The starting design was a minibinder of 68 residues in three helices, set against a DUF4180 domain-containing protein from Bacillales.

The target's sequence: MNIHIDQQGNSKVAIIQSSDILISDVQGALDLMASVQYNHECYKILMNKSNLTEDFFELKTRLAGEILQKYVNYNVKLAIVGNFEEYDSKSLKDFMYECNHGKQVFFLRNTQEGLVALHSIS

The starting binder's sequence: SQEEDQELKGSLEAQLQLAIWAKSAGDEKKLEKVISRFFKVYDKARKSPPIAAEAEDIKQQFLGVVNQ

Predicted structure:
């Protein structure tokens, strides 16, 4: 796993560069957050959809809610980039739409969109 | 139908997760919207025998979030 820091003024984003699944459960999300904070003092994370288990996108597992609650509690902001149009679930699409209109987590198409969103919030 | 029941459960889970975030962020406007949507979906889900018990369990968790 490689971490690239994108900085704009006082805003730093940790861009996660890996081909592996890094978050497969809540502990994995906490471990990633701790690594980014310890090594870079950074609270904004940008990662690829492929770095998360598909269970994250299955609402009945409640994995998304649990992970994102932890990230809110630790003041971590997250952008997940990839192809989300392939999902057919109306409830999942509504969930992502509501998240994208907030200030905590974003589901976006590519790294550039993720960086714009993360650097636009406090 | 089974597909409708799965969408109802998915919607309840989505609103629960959105309530957690709205509460943690102090976003009362979002929380009010989420509460309204949750109970609209819950009223349908509680009338569906295959999912009524699970809908009730999710409602108890939801109330725990919004009341704290």
């Amino acid at each position: 796993m490689n971490i690239h820091i994108d900085q704009q003024g006082n805003s730093k984003v940790a861009i996660i560069q890996s081909s592996d699944i890094l978050i497969s459960d809540v502990q994995g999300a906490l471990d990633l957050m701790a690594s980014v904070q310890y090594n870079h003092e950074c609270y904004k994370i940008l990662m690829n959809k492929s770095n998360l288990t598909e269970d994250f996108f299955e609402l009945k597992t409640r994995l998304a809610g649990e992970i994102l609650q932890k990230y809110v509690n630790y003041n971590v902001k997250l952008a997940i980039v990839g192809n989300f149009e392939e999902y057919d679930s109306k409830s999942l699409k509504d969930f992502m739409y509501e998240c994208n209109h907030g200030k905590q987590v974003f589901f976006l198409r590519n790294t550039q969109e993720g960086l714009v969103a993360l650097h636009s919030i406090s | 139908s089974q597909e409708e029941d799965q969408e109802l459960k998915g919607s309840l889970e989505a609103q629960l997760q959105l309530a957690i975030w709205a509460k943690s962020a102090g976003d009362e406007k979002k929380l009010e919207k989420v509460i309204s949507r949750f109970f609209k979906v819950y009223d349908k889900a509680r009338k569906s025998p295959p999912i009524a018990a699970e809908a009730e369990d999710i409602k108890q968790q939801f109330l725990g979030v919004v009341n704290q």

Every structure and every effect on binding described here was computed, not measured.

Helix 1 of the binder made most of the contact. Its Glu13 lay against the target's Leu59 and formed a salt bridge with Arg62, while its Gln17, Leu18, Ile20, Trp21 and Ser24 covered a largely nonpolar patch that included the target's Gly65, Leu68, Val72 and Phe95. From helix 2, Lys30, Lys33 and Arg37 paired with the target's Glu98. From helix 3, Gln61 made a hydrogen bond to the target's Arg62.

The first step was K30D, in helix 2, and with it the binder was predicted to hold the target less firmly. Lys30 had offered a positive charge to the target's Glu98, and aspartate would be expected to turn that attraction into repulsion. This remained an inference, since the variant could not be placed on the target with confidence. Lys30 stayed.

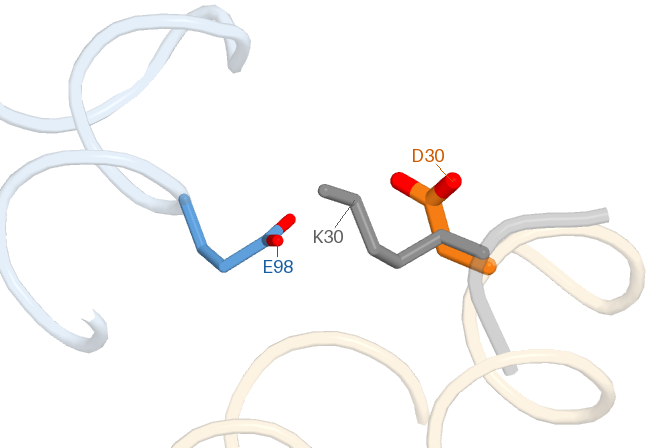
K30D beside the target's Glu98, with the old side chain in gray, the new one in orange and the target in blue. Only one of the repeated predictions is pictured each time, with dashes for its possible hydrogen bonds; the text counts only contacts that most of the models share.

Bearing the I58D substitution in helix 3, the binder was expected to bind less strongly than the starting design. Ile58 had only grazed the target's Arg62. An aspartate near an arginine might have made a salt bridge, but no reliable complex emerged to show one. Aspartate is short and a poor helix former, and it may have removed useful nonpolar bulk. The substitution was dropped.

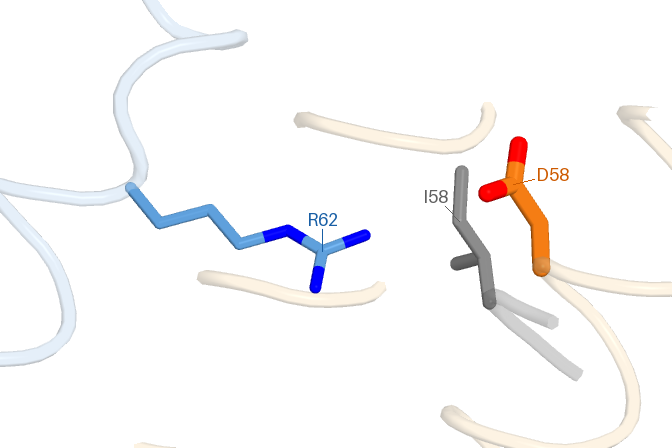
I58D and the target's Arg62.

Predicted affinity for the next variant, S36K, stayed about the same. Neither serine nor lysine at this helix 2 position kept a steady contact with the target, so the added charge apparently had no partner. Elsewhere, the binder's Trp21 lost touch with the target's Leu68, at no evident cost. The starting design remained the best design so far.

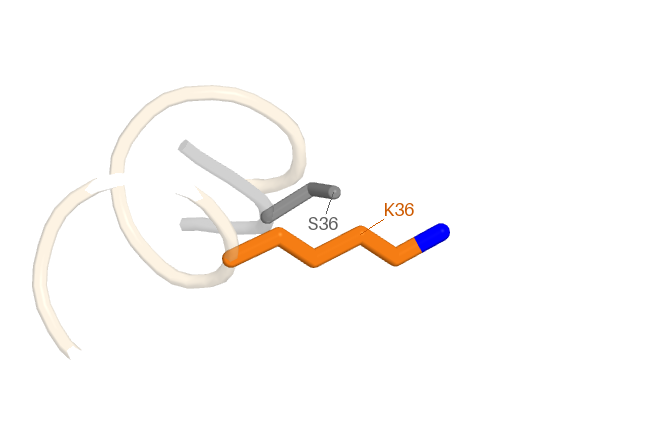
S36K, with no target residue near enough to be drawn.

The fourth step, Q17I in helix 1, was flagged for a large predicted gain in affinity. Gln17 had rested on the target's Gly65 and Phe95 and made a hydrogen bond to the Gly65 backbone. Isoleucine gave up that bond but kept both neighbors. Burying an amide means stripping away its water, so a nonpolar side chain probably suited this patch better. Near the start of the helix, Gln6 also gained contact with the target's Lys60, and Glu7 with the target's Ser89. Q17I was carried forward.

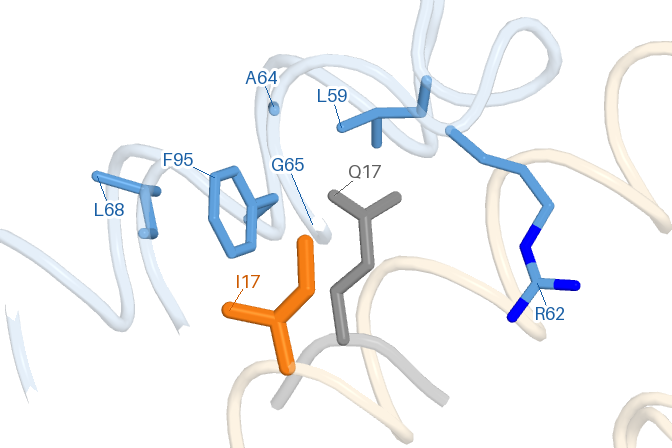
Q17I among the target's Leu59, Arg62, Ala64, Gly65, Leu68 and Phe95.

With A14M added to that design, the modelled binder held the target far less firmly. Ala14, in helix 1, sat against the target's Phe95. Methionine touched the same ring, but contacts fell away along the helix: the binder's Glu7, Lys9 and Leu18 no longer packed against the target's Ser89, Lys60 and Phe95, respectively. The longer side chain probably acted as a wedge where there was room only for a small one. Alanine was kept.

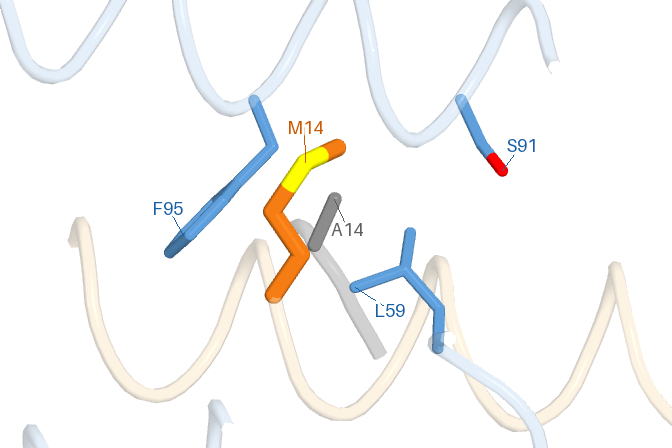
A14M with the target's Leu59, Ser91 and Phe95.

Bearing the E13Y substitution, one residue earlier, the binder was predicted to bind far less strongly. Glu13 had lain against the target's Leu59 and Arg62, pairing its charge with the arginine. Tyrosine touched Leu59 and Lys60 instead, and the salt bridge was gone. Some contacts appeared elsewhere, but the binder's Gln6 and Glu7 let go of the target's Lys60 and Ser89. An aromatic ring seemed a poor exchange for the charge, and it was not kept.

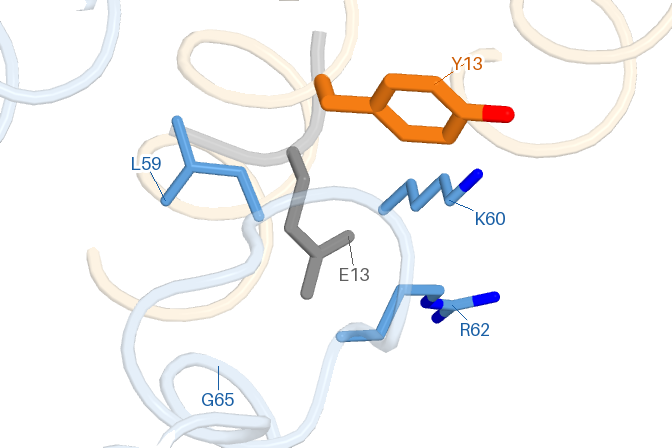
E13Y with the target's Leu59, Lys60, Arg62 and Gly65.

Predicted affinity for E13M, at the same position, went down sharply. Methionine is flexible and closer to glutamate in size, but it has no charge to offer the target's Arg62. Its contacts could not be read, because the placement of the binder was uncertain. Still, the result suggested that tyrosine's bulk had not been the whole problem. Glu13 stayed.

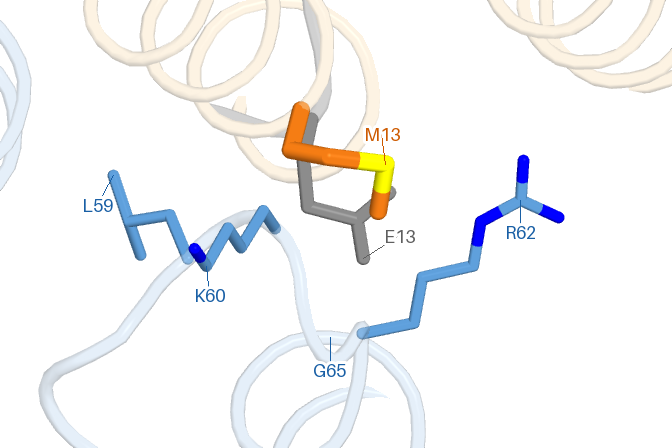
E13M with the target's Leu59, Lys60, Arg62 and Gly65.

The next substitution, E7T near the start of helix 1, was flagged for a large predicted loss of affinity. Glu7 had reached a target loop and the beginning of the following helix, making hydrogen bonds to Ser89 and Ser91 and to the backbone of Lys90 and Ser91. A carboxylate suits such a cluster of hydrogen bond donors. Threonine, short and neutral, probably could not stand in for it, though the variant gave no dependable pose to confirm this. Glu7 was retained.

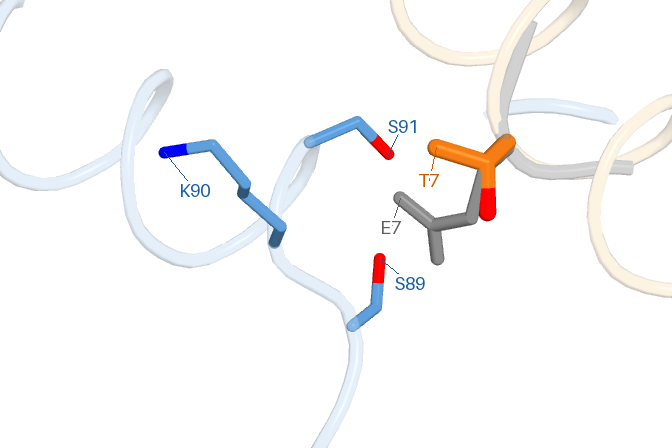
E7T laid onto the earlier design's pose, beside the target's Ser89, Lys90 and Ser91.

With I58W, back in helix 3, the binder was computed to hold the target far more firmly. Where isoleucine had hardly reached the target's Arg62, tryptophan packed against it. A broad indole ring is a good partner for arginine, offering both surface and attraction to the positive charge. Taken with the earlier aspartate, this suggested that reach and surface mattered more here than an opposite charge. I58W joined Q17I in the best design so far.

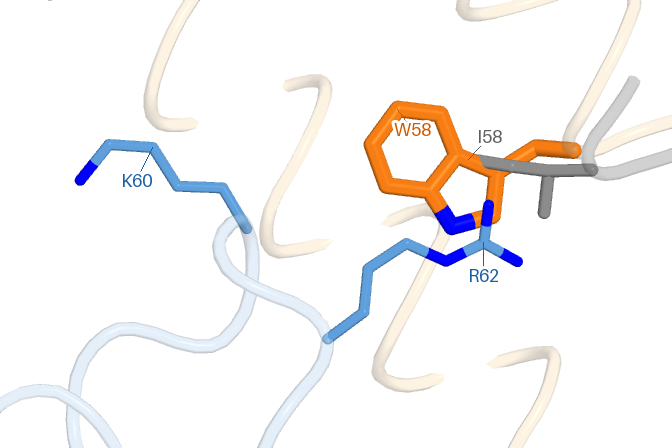
I58W beside the target's Lys60 and Arg62.

Bearing the K9I substitution in helix 1, that binder was expected to bind far less strongly. Lys9 had rested against the target's Lys60, presumably through the long hydrocarbon part of its side chain. Isoleucine made no lasting contact, and the target's Arg62 also lost its salt bridge to the binder's Glu13 and its hydrogen bond to Gln61. The shorter, branched residue may have unsettled this whole edge of the interface. Lys9 stayed.

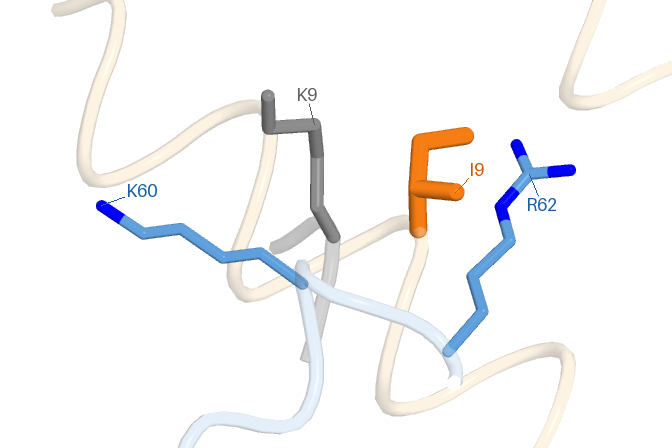
K9I beside the target's Lys60 and Arg62.

Predicted affinity for the E7R variant fell steeply. Arginine has the length that threonine lacked, but it donates hydrogen bonds, whereas glutamate could accept them from the target's Ser89 to Ser91 stretch. It would also bring a positive charge near the target's Lys90. No trustworthy pose was obtained, but both substitutions at this position pointed to a need for the carboxylate, which was kept.

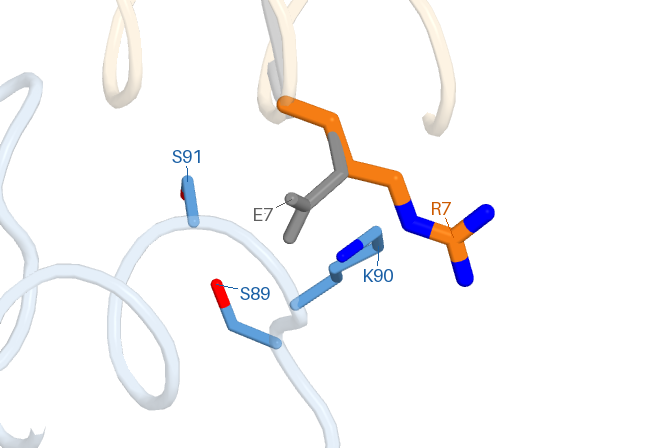
E7R laid onto the earlier design's pose, beside the target's Ser89, Lys90 and Ser91.

E13Y then came up again, now in the design carrying Trp58, and was flagged for a large predicted loss. It removed Glu13, which still touched the target's Leu59 and formed a salt bridge with Arg62, and this time the binder could not be positioned reliably. Tryptophan's contact with the same arginine apparently did not make tyrosine acceptable. The best design so far was unchanged.

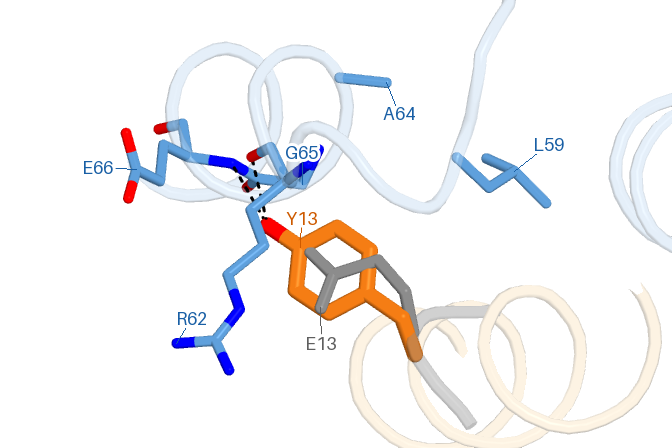
E13Y with the target's Leu59, Arg62, Ala64, Gly65 and Glu66.

With W21F, farther along helix 1, the modelled binder held the target far more firmly. Trp21 had contacted the target's Leu68, Val72, Phe95, Cys99, Gln104 and Val105, and phenylalanine kept all but Phe95 and Cys99. Meanwhile, the binder's Ile17 gained the target's Ala64 and Leu68, and its Ile20 gained Val72. The smaller ring may have let the helix settle closer, enough to outweigh the accompanying loss of Glu13's salt bridge to the target's Arg62. W21F was carried forward.

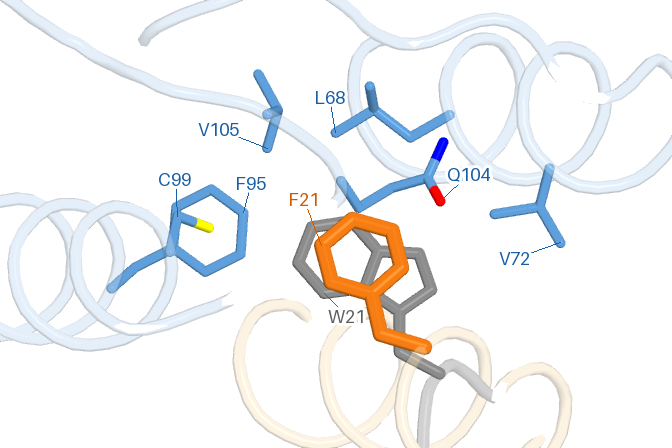
W21F among the target's Leu68, Val72, Phe95, Cys99, Gln104 and Val105.

Bearing the E13N substitution, this new design was predicted to bind less strongly. Even without its salt bridge, Glu13 had packed against the target's Leu59 and Arg62. Asparagine kept Leu59 and made a hydrogen bond to its backbone, but left Arg62. That arginine gained a salt bridge to the binder's Glu54 and lost its hydrogen bond to Gln61. Glutamate's combination of length and charge probably still mattered, and it was retained.

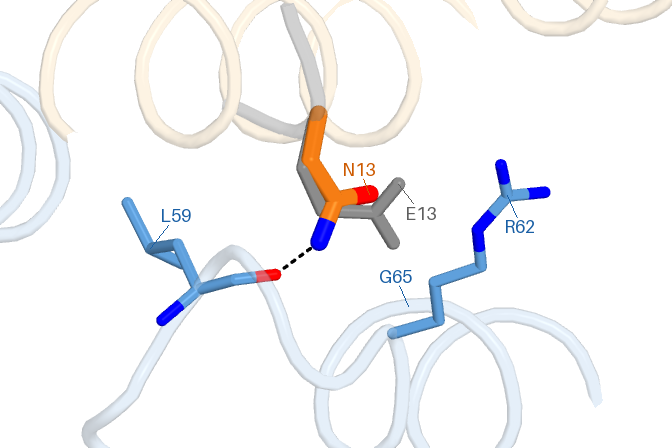
E13N with the target's Leu59, Arg62 and Gly65.

Predicted affinity for I20T, in helix 1, was essentially unchanged. Threonine lay against the target's Gln69 and Val72 just as isoleucine had. Both side chains branch close to the backbone, and this partly polar spot seemed to accept either. The best design so far kept Ile20.

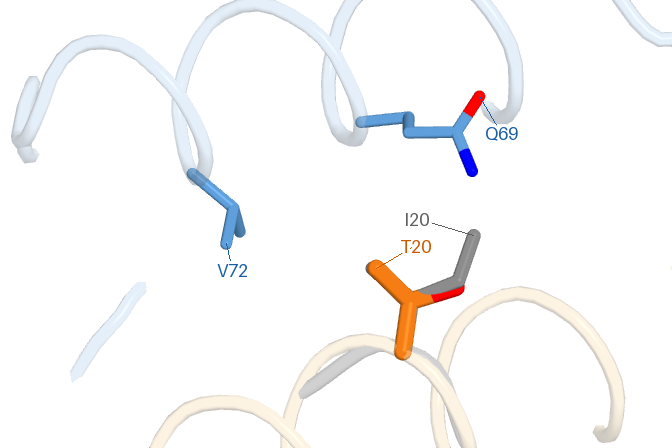
I20T beside the target's Gln69 and Val72.

K33L, in helix 2, was predicted to make little difference to affinity. Lys33 had paired with the target's Glu98 in the starting design, but by now it had no steady contact with the target, and leucine made none either. There was presumably little to lose or gain, and the substitution was not adopted.

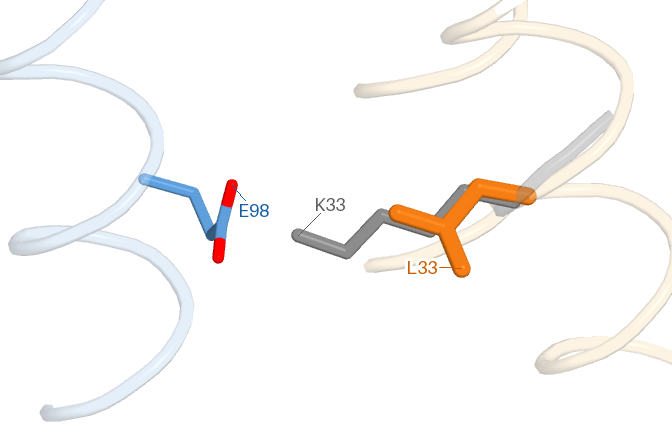
K33L and the target's Glu98.

The best design overall therefore carried Q17I, W21F and I58W. It was predicted to bind far more strongly than the starting design, and its interface was modelled with confidence.

The final sequence: SQEEDQELKGSLEAQLILAIFAKSAGDEKKLEKVISRFFKVYDKARKSPPIAAEAEDWKQQFLGVVNQ

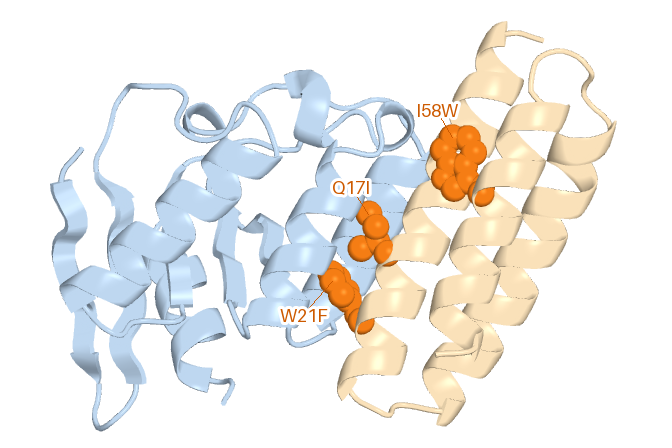
The whole final complex, with the target in pale blue, the binder in pale orange and the side chains that differ from the start as orange spheres.

So what did this target want from a binder? The predictions favored a closely fitting nonpolar face on helix 1: a small Ala14 against the target's Phe95 with Leu18 alongside, Ile17 over the target's Ala64, Gly65 and Leu68, and Phe21 against its Leu68, Val72 and Val105. Binder position 20 accepted isoleucine or threonine.

Around that face, they favored Glu7 for hydrogen bonds to the target's Ser89 to Ser91, and the long Lys9 beside the target's Lys60. The target's Arg62 was best surrounded by the binder's acidic Glu13, aromatic Trp58 and polar Gln61. Its Glu98 suited positive charge on helix 2, where Arg37 kept its salt bridge, while the substitutions at binder positions 33 and 36 mattered little.

They argued against extra bulk at binder positions 14 and 21, a polar amide at 17, isoleucine at 9, aspartate at 30 or 58, and every replacement tried for the glutamates at 7 and 13.